# Reading a minibinder interface on a Winogradskyella DUF4382 protein

The starting design is a 68-residue, three-helix minibinder set against a DUF4382 domain-containing protein from Winogradskyella. Every structure and every effect on binding described here comes from computed models rather than measurement.

Target: MKHLDLVKLFTFAFVIFLGTTSCSQDELSNGELSGVTVSLKTTSSDANDVFLEIDDVQVRISDDVDSLSSWVSLKTINSGTHNVSDLNDDLELMLVDQFEMASTYIYEIRLVLGDNNFLNINETLVSLDIEGAGSKTPSNLVETEFTANSVYNVVINLDLDQSISYNESEGMMTFNPRLYTEIRQIEY

Starting design: QRRRSPRFTEDDLRAMNRIADELRARGASRPEVREAIFDFLEEKFPEHLSNGYLYMLRRRDANRYQAI

Structure prediction before any mutation:
């Protein structure tokens, strides 16, 4: 249900694109569109490998935080489990590659995490428990207008050192995602 | 009493993601994809999964079983 509502909203935006291209391939079809690229970086001082399942990247386009239709999928190109501990200053994971969407105000961006999260410590694979410590959809308020005919470069920074901790009562590693988001507009 | 290091390689990561991608393409549910990933990990690293890891797998399945 939740993802199906987001798919409906995404399909509506896609139909807008198709409608504008059926008659012409000129600048008019891009007059109400903006482009978005999203990358993931991490900060880690630890040598352990951290694996996170990334399901999607989404933005909220409405002030109504409780409505599922407020969230729009940016249609990640790299869903799946990734070694995120290797994503440092010199290496970023591209999650969204110039996705075209209707020009609108963006309230919030979120990373949608899946179920398969773990790390490799001292030759042992250890599960990361998000449900005990944090949110599977960590987010940042960004409150930025994506203006027409512009491209936005978004970098999500995940602080692994502050996101991962040991829960002694459960004997498990927990994951409470700590994010910082940077957005830069590229002029056309 | 020697312990062998688990060698979770880039090829293992690609194999895991391929399993997930193929199941998603066939319309598999999230629990079905998760089960296949766990089966892959148990086959590859049977002696290097922590007791906490196995407990987390079972706890999550129990929490999602709502017919009981």
């Amino acid at each position: 249900m939740k993802h199906l509502d987001l798919v409906k909203l995404f399909t509506f935006a896609f139909v807008i694109f198709l409608g504008t291209t059926s008659c012409s391939q000129d600048e008019l079809s891009n007059g109400e569109l903006s482009g978005v690229t999203v990358s993931l970086k991490t900060t880690s001082s630890d040598a352990n490998d951290v694996f996170l399942e990334i399901d999607d990247v989404q933005v909220r386009i409405s002030d109504d935080v409780d409505s599922l239709s407020s969230w729009v999928s940016l249609k990640t190109i790299n869903s799946g489990t990734h070694n995120v501990s290797d994503l440092n200053d010199d290496l970023e994971l591209m999650l969204v590659d110039q996705f075209e969407m209707a020009s609108t105000y963006i309230y919030e961006i979120r990373l949608v995490l899946g179920d398969n999260n773990f790390l490799n410590i001292n030759e042992t694979l250890v599960s990361l428990d998000i449900e005990g410590a944090g949110s599977k959809t960590p987010s940042n308020l960004v409150e930025t207008e994506f203006t027409a005919n512009s491209v936005y470069n978004v970098v999500i920074n995940l602080d692994l050192d502050q996101s991962i901790s040991y829960n002694e009562s459960e004997g498990m590693m927990t994951f409470n995602p700590r994010l910082y988001t940077e957005i830069r507009q590229i002029e056309y | 009493q020697r312990r062998r290091s688990p060698r979770f390689t880039e090829d293992d990561l690609r194999a895991m993601n391929r399993i997930a991608d193929e199941l998603r393409a066939r319309g598999a549910s999230r629990p079905e994809v998760r089960e296949a990933i766990f089966d892959f990990l148990e086959e590859k690293f049977p002696e290097h999964l922590s007791n906490g890891y196995l407990y987390m797998l079972r706890r999550r399945d129990a929490n999602r079983y709502q017919a009981i």

Helix 1 lies against the target's Thr81, helix 2 against its Asp115 and Asn116, and helix 3 against its Val126, Ser127 and Met172. The loop after helix 2 makes backbone hydrogen bonds with target Leu125. Each mutant is compared with the parent sequence, meaning the best design so far. Mutations are always in the binder.

## 1. Leu49→Phe

Loop residue Leu49 rests on target Leu125. If we make Leu49→Phe, do we lose predicted affinity?

Yes, it falls, and the parent stays. The mutant has no reliable pose, so any difficulty fitting the larger ring is conjecture.

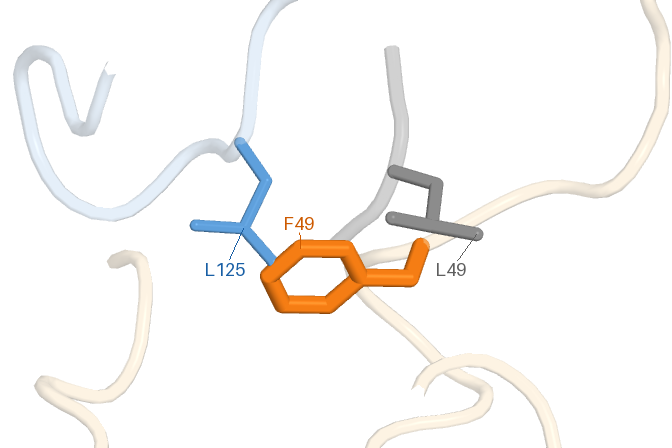
Leu49→Phe near target Leu125, overlaid on the parent's pose, with the old side chain gray, the new one orange and the target blue. Here and below, any dashes link polar atoms that lie close in one sampled model; the description keeps to bonds found in a majority of the models.

## 2. Arg3→Ala + Pro6→Thr + Arg24→Lys

In the N-terminal loop, Arg3 has no lasting contact and Pro6 grazes target Asn120. Arg24, in helix 1, forms a salt bridge with target Glu53. Is this mutant predicted to improve on the parent?

Yes, and it becomes the parent. Ala3 stays free, Lys24 keeps the bridge, and Thr6 hydrogen-bonds to Asn120. That bond may help, but no single mutation can be credited.

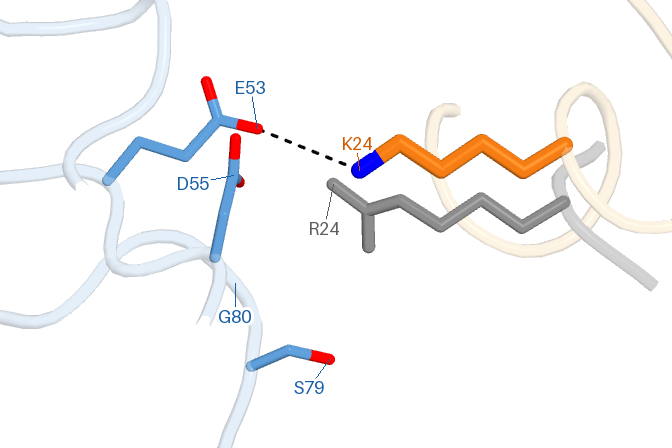
Arg24→Lys with target Glu53 and Asp55.

## 3. Arg7→Thr

Loop residue Arg7 makes no consistent contact with the target. Is Arg7→Thr expected to bind more tightly or more loosely?

More tightly, so it is carried forward. Thr7 lies against target Glu123 and hydrogen-bonds to it through both side chain and backbone, although Thr6 loses its bond. A short polar residue seems to anchor this loop better than a long, mobile one.

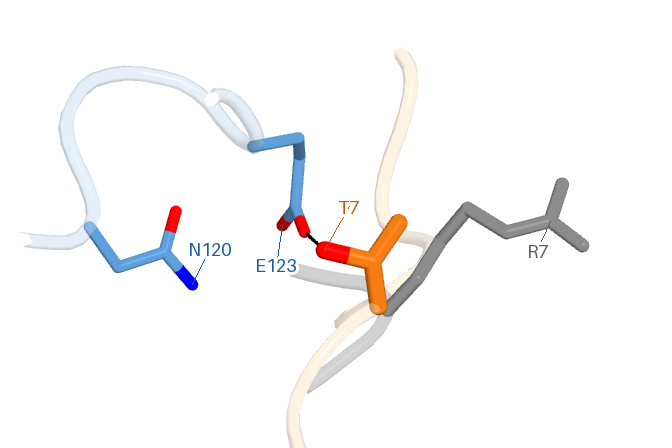
Arg7→Thr with target Asn120 and Glu123.

## 4. Leu13→Ile + Leu41→Met + His48→Leu + Tyr65→Phe

Leu13 in helix 1 sits on target Phe51 and Thr81, and Leu41 in helix 2 brushes target Leu125. Loop residue His48 hydrogen-bonds to the target backbone at Glu123 and Leu125, while Tyr65 in helix 3 is free. Do these mutations cost predicted affinity?

Yes, a great deal, and they are dropped. No dependable pose emerges, leaving the cause unresolved among the four.

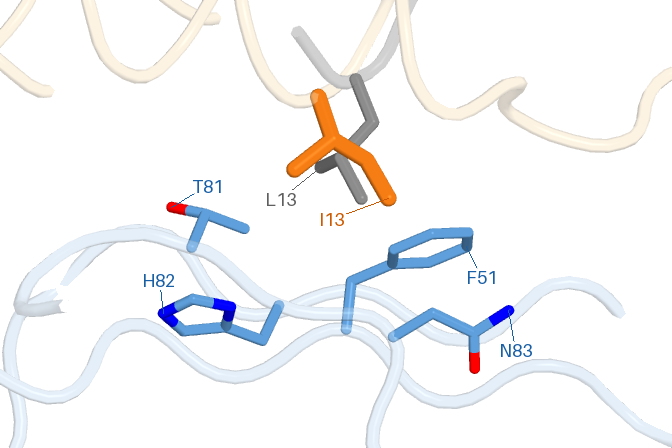
Leu13→Ile with target Phe51, Thr81, His82 and Asn83.

## 5. Leu49→Phe

Leu49 still rests on target Leu125, but the parent has changed since this mutation was first tried. Is it now a predicted improvement?

No, it is roughly equal, and the parent stays. In a shifted pose, Phe49 reaches target Phe118 as well as Leu125, while Thr7 and Phe8 lose contacts. Gains and losses may cancel, and the effect apparently depends on the surrounding sequence.

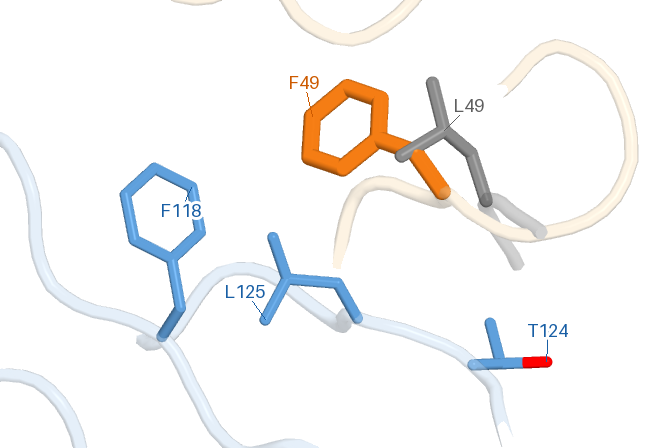
Leu49→Phe with target Phe118, Thr124 and Leu125.

## 6. Phe8→Met + Leu49→Phe + Tyr55→Asp

Loop residue Phe8 covers target Phe51, Phe118 and Leu125. Leu49 also meets Leu125, and Tyr55 in helix 3 has no regular partner. Is modelled binding tighter or looser?

Tighter, and all three are kept. Met8 holds the same hydrophobic patch, Phe49 only skims Leu125, and binder Asp55 stays free. The pose moves: Thr7 trades target Glu123 for target Asp49, and Lys24 adds a bridge to the target's own Asp55. Flexible methionine may ease this resettling, though its effect is not isolated.

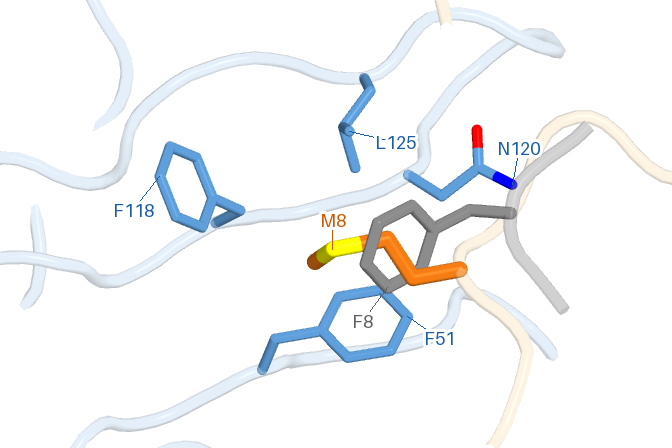
Phe8→Met with target Phe51, Phe118, Asn120 and Leu125.

## 7. Ile37→Val

Ile37 in helix 2 leans on target Asn116. If we make Ile37→Val, does predicted affinity drop?

No, it holds about level, and the parent stays. Val37 still reaches Asn116, suggesting that the extra carbon is dispensable. The pose shifts, gaining some contacts and losing others.

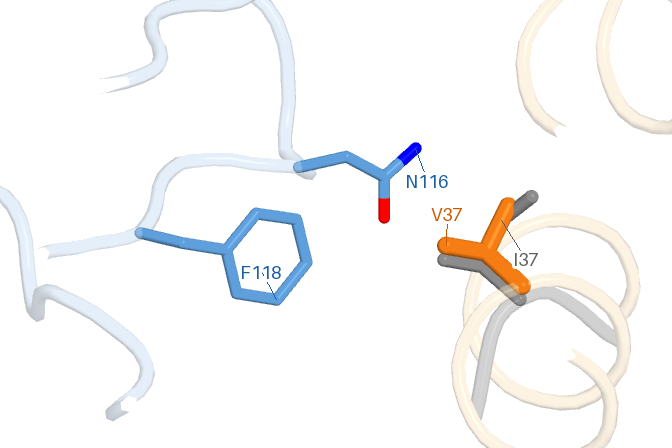
Ile37→Val with target Asn116 and Phe118.

## 8. Arg30→Met + Ile37→Lys + Arg64→Ala

Arg30 in helix 2 forms salt bridges with target Asp115 and Glu131, close to the like charge of target Lys136. Ile37 meets target Asn116, and Arg64 in helix 3 pairs with target Asp129. Do the models rate this mutant an improvement?

No, it is a large step backward and is discarded. Met30 and Ala64 lose contact. In a shifted pose, Lys37 pairs with target Glu53 while Lys24 loses both bridges. One new charge pair probably cannot replace so many.

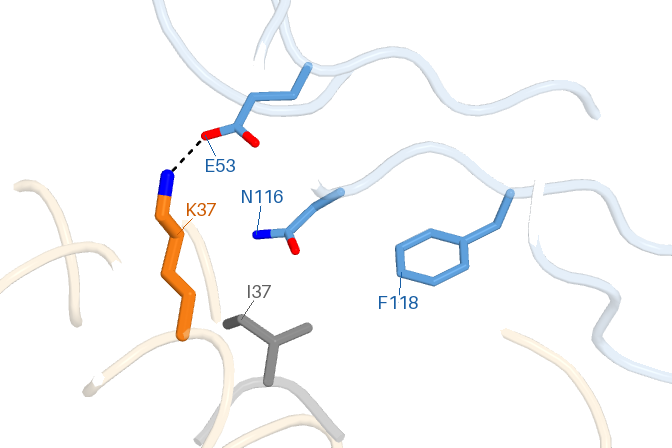
Ile37→Lys with target Glu53, Asn116 and Phe118.

## 9. Met16→Ser + Phe45→Tyr + His48→Val

Met16 in helix 1 lies on target Thr81 and Phe118. Loop residues Phe45 and His48 both touch target Leu125, and His48 also bonds to the target backbone. Should we expect tighter or looser binding?

Much looser, so the parent stays. Ser16 and Tyr45 make no lasting contact, and Val48 touches Leu125 without the hydrogen bonds. Lost packing and lost bonds could both contribute.

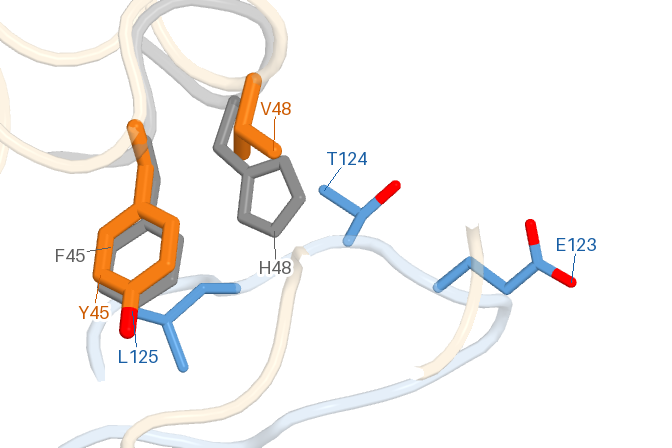
His48→Val and Phe45→Tyr with target Glu123, Thr124 and Leu125.

## 10. Phe38→Val + Leu41→Val + Leu57→Asp

In helix 2, Phe38 grazes target Phe118 and Leu41 sits against it. Leu57 in helix 3 meets target Ser127. Do we lose predicted affinity with these mutations?

No, it is about unchanged, and the parent stays. Val41 retains Phe118, but Val38 and Asp57 are out of contact. As the pose moves, binder Ser50 gains backbone bonds to target Leu125 and Ser127, perhaps compensating.

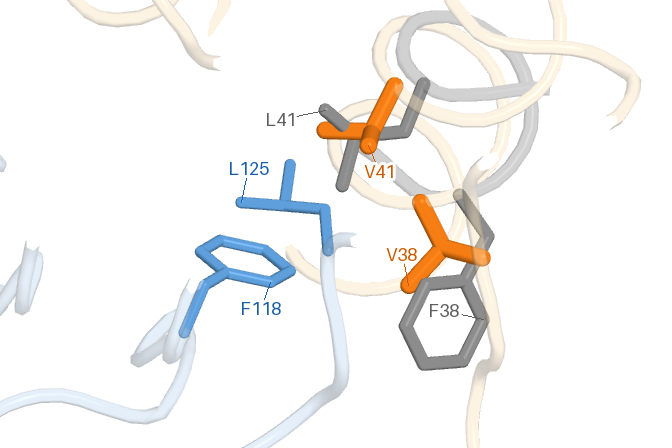
Leu41→Val and Phe38→Val with target Phe118 and Leu125.

## 11. Leu13→Arg

Leu13 nestles against target Phe51 and Thr81. Is Leu13→Arg predicted to be an improvement?

No, it is far worse and is not kept. Arg13 bonds to the backbone of Thr81 and touches target His82, but leaves Phe51. A hydrogen bond seems a poor exchange for nonpolar contact with that ring.

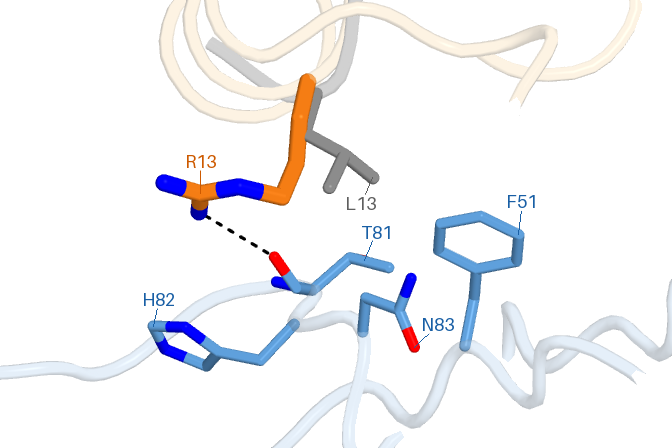
Leu13→Arg with target Phe51, Thr81, His82 and Asn83.

## 12. Leu13→Tyr

The same leucine on target Phe51 and Thr81 now becomes aromatic. Is the computed binding tighter or looser?

Far looser, and Leu13 stays. With no trustworthy pose, contacts offer no explanation. Alongside the arginine and isoleucine mutants, it suggests a site that needs leucine's shape, though isoleucine was never tested alone.

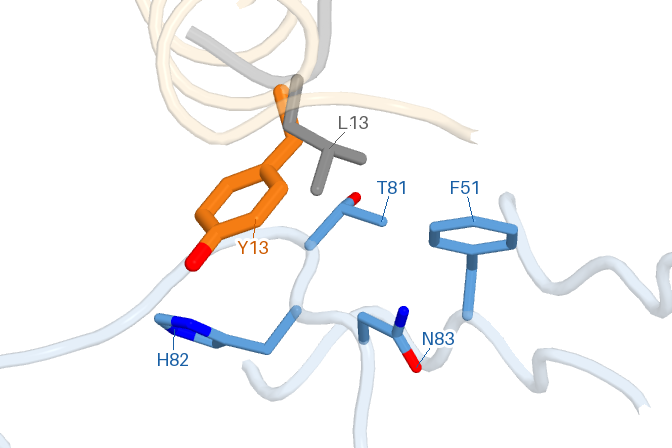
Leu13→Tyr with target Phe51, Thr81, His82 and Asn83.

## 13. Lys24→Arg

Lys24 bridges target Glu53 and Asp55. If we restore the original arginine, is predicted affinity lost?

No, it rises, and this mutant becomes the parent. Arg24 pairs only with Glu53, so the contacts alone do not explain the gain. Its broad guanidinium group may simply fit that carboxylate better.

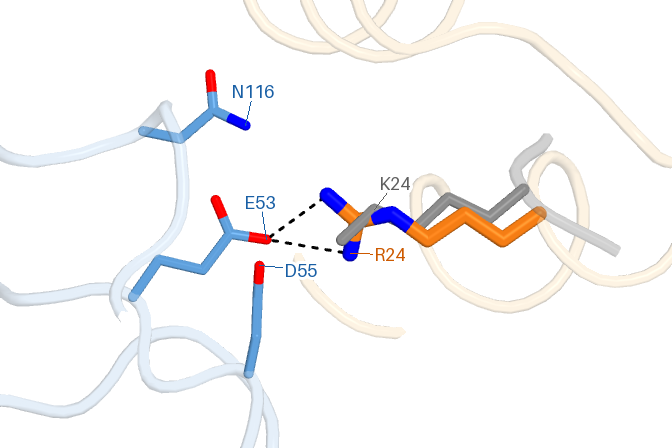
Lys24→Arg with target Glu53, Asp55 and Asn116.

## 14. Met8→His + Arg30→Met + Arg34→Lys + Phe45→Lys

Met8 covers target Phe51, Phe118 and Leu125, the last shared with Phe45. Arg30 pairs with target Asp115 and Glu131, and Arg34 in helix 2 hydrogen-bonds to Asp115's backbone and target Asn116. Is an improvement predicted?

No, it is a major setback, and the parent stays. The mutant finds no convincing pose. Polar groups on the hydrophobic patch and the loss of two arginines are both plausible causes.

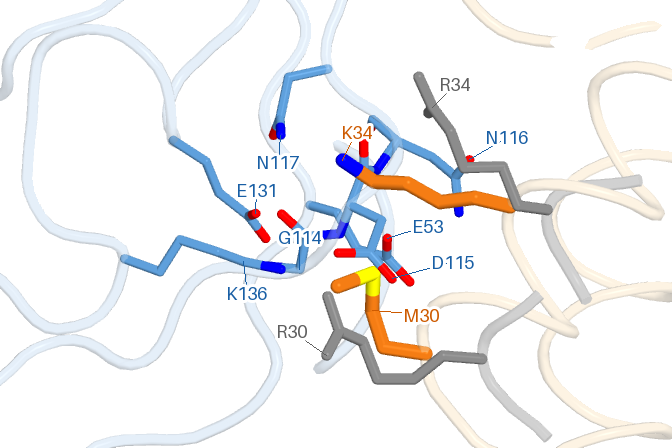
Arg34→Lys and Arg30→Met near target Asp115, Asn116, Glu131 and Lys136, overlaid on the parent's pose.

## 15. Ile37→Val + Phe45→Leu + His48→Leu + Tyr65→His

Ile37 meets target Asn116, Phe45 and His48 lie on target Leu125, and Tyr65 just reaches target Asp115. Is this mutant modelled as a tighter or a looser binder?

Tighter, and it becomes the parent. Val37 keeps Asn116, while Leu45 and His65 have no steady partner. Leu48 both presses on Leu125 and bonds to it backbone to backbone. That pairing may help, but four mutations share the result.

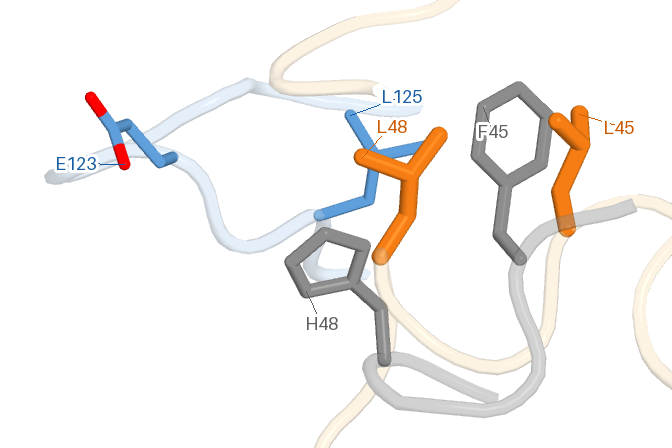
His48→Leu and Phe45→Leu near target Glu123 and Leu125, with the old binder overlaid on the new pose.

## 16. Leu48→Gln

Leu48 holds target Leu125 by side chain and backbone. If we make Leu48→Gln, do we lose predicted affinity?

Yes, heavily, so leucine stays. Gln48 keeps the backbone bond but not the packing, and Thr6 and Thr7 lose hydrogen bonds as the pose shifts. The backbone bond alone appears insufficient.

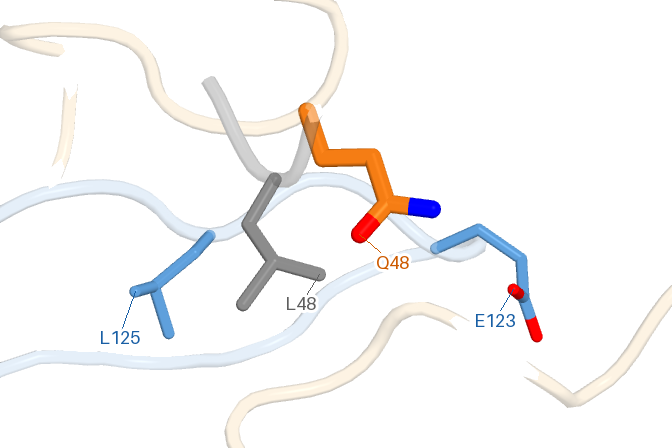
Leu48→Gln with target Glu123 and Leu125.

## 17. Arg60→Asn

Arg60 in helix 3 lies along target Met172. Is Arg60→Asn a predicted improvement?

No, it is much worse and is dropped. Asn60 hardly reaches Met172. Arginine's long hydrocarbon stem probably supplies packing that asparagine cannot.

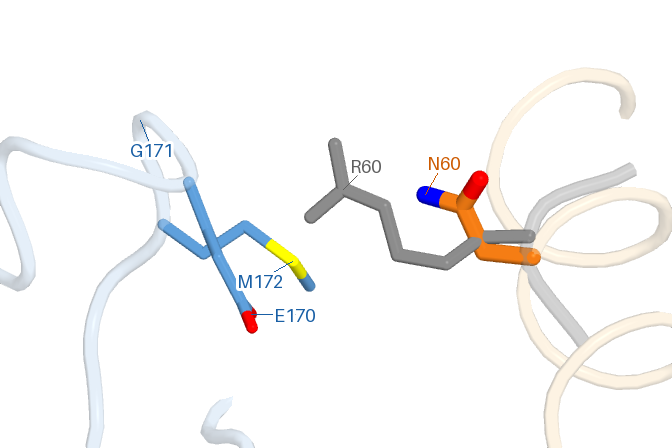
Arg60→Asn with target Glu170, Gly171 and Met172.

## What this target wants

The best design is mutant 15, which has a confidently modelled interface and is predicted to bind far better than the start.

Final design: QRARSTTMTEDDLRAMNRIADELRARGASRPEVREAVFDFLEEKLPELFSNGYLDMLRRRDANRHQAI

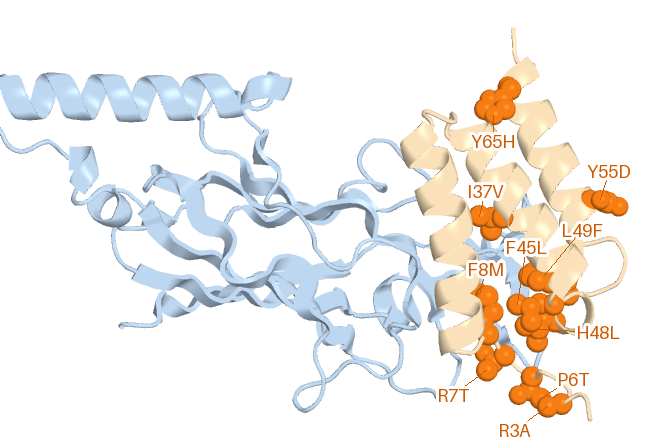
The whole final complex, with the target pale blue, the binder pale orange and side chains that differ from the start as orange spheres.

The predictions favor nonpolar side chains over the target's Phe51, Phe118 and Leu125, supplied by binder Met8, Leu13, Leu41, Leu48 and Phe49. Position 13 does best as leucine, and position 48 with both packing and a backbone bond to Leu125. Binder Met16 and Asn17 hold target Thr81, while position 37 accepts valine or isoleucine.

Around this core, the models favor binder threonines at 6 and 7, hydrogen-bonding to target Asn120 and Asp49. Arginines at binder positions 24, 30 and 64 pair with target Glu53, Asp115 and Asp129, respectively, and binder Arg34 bonds to target Asp115 and Asn116. Of these, only position 24 was tested alone. Binder position 60 appears to need a long side chain to reach target Met172.

The predictions argue against arginine or tyrosine at 13, glutamine at 48, asparagine at 60, and combinations that strip away several salt bridges or hydrophobic contacts at once.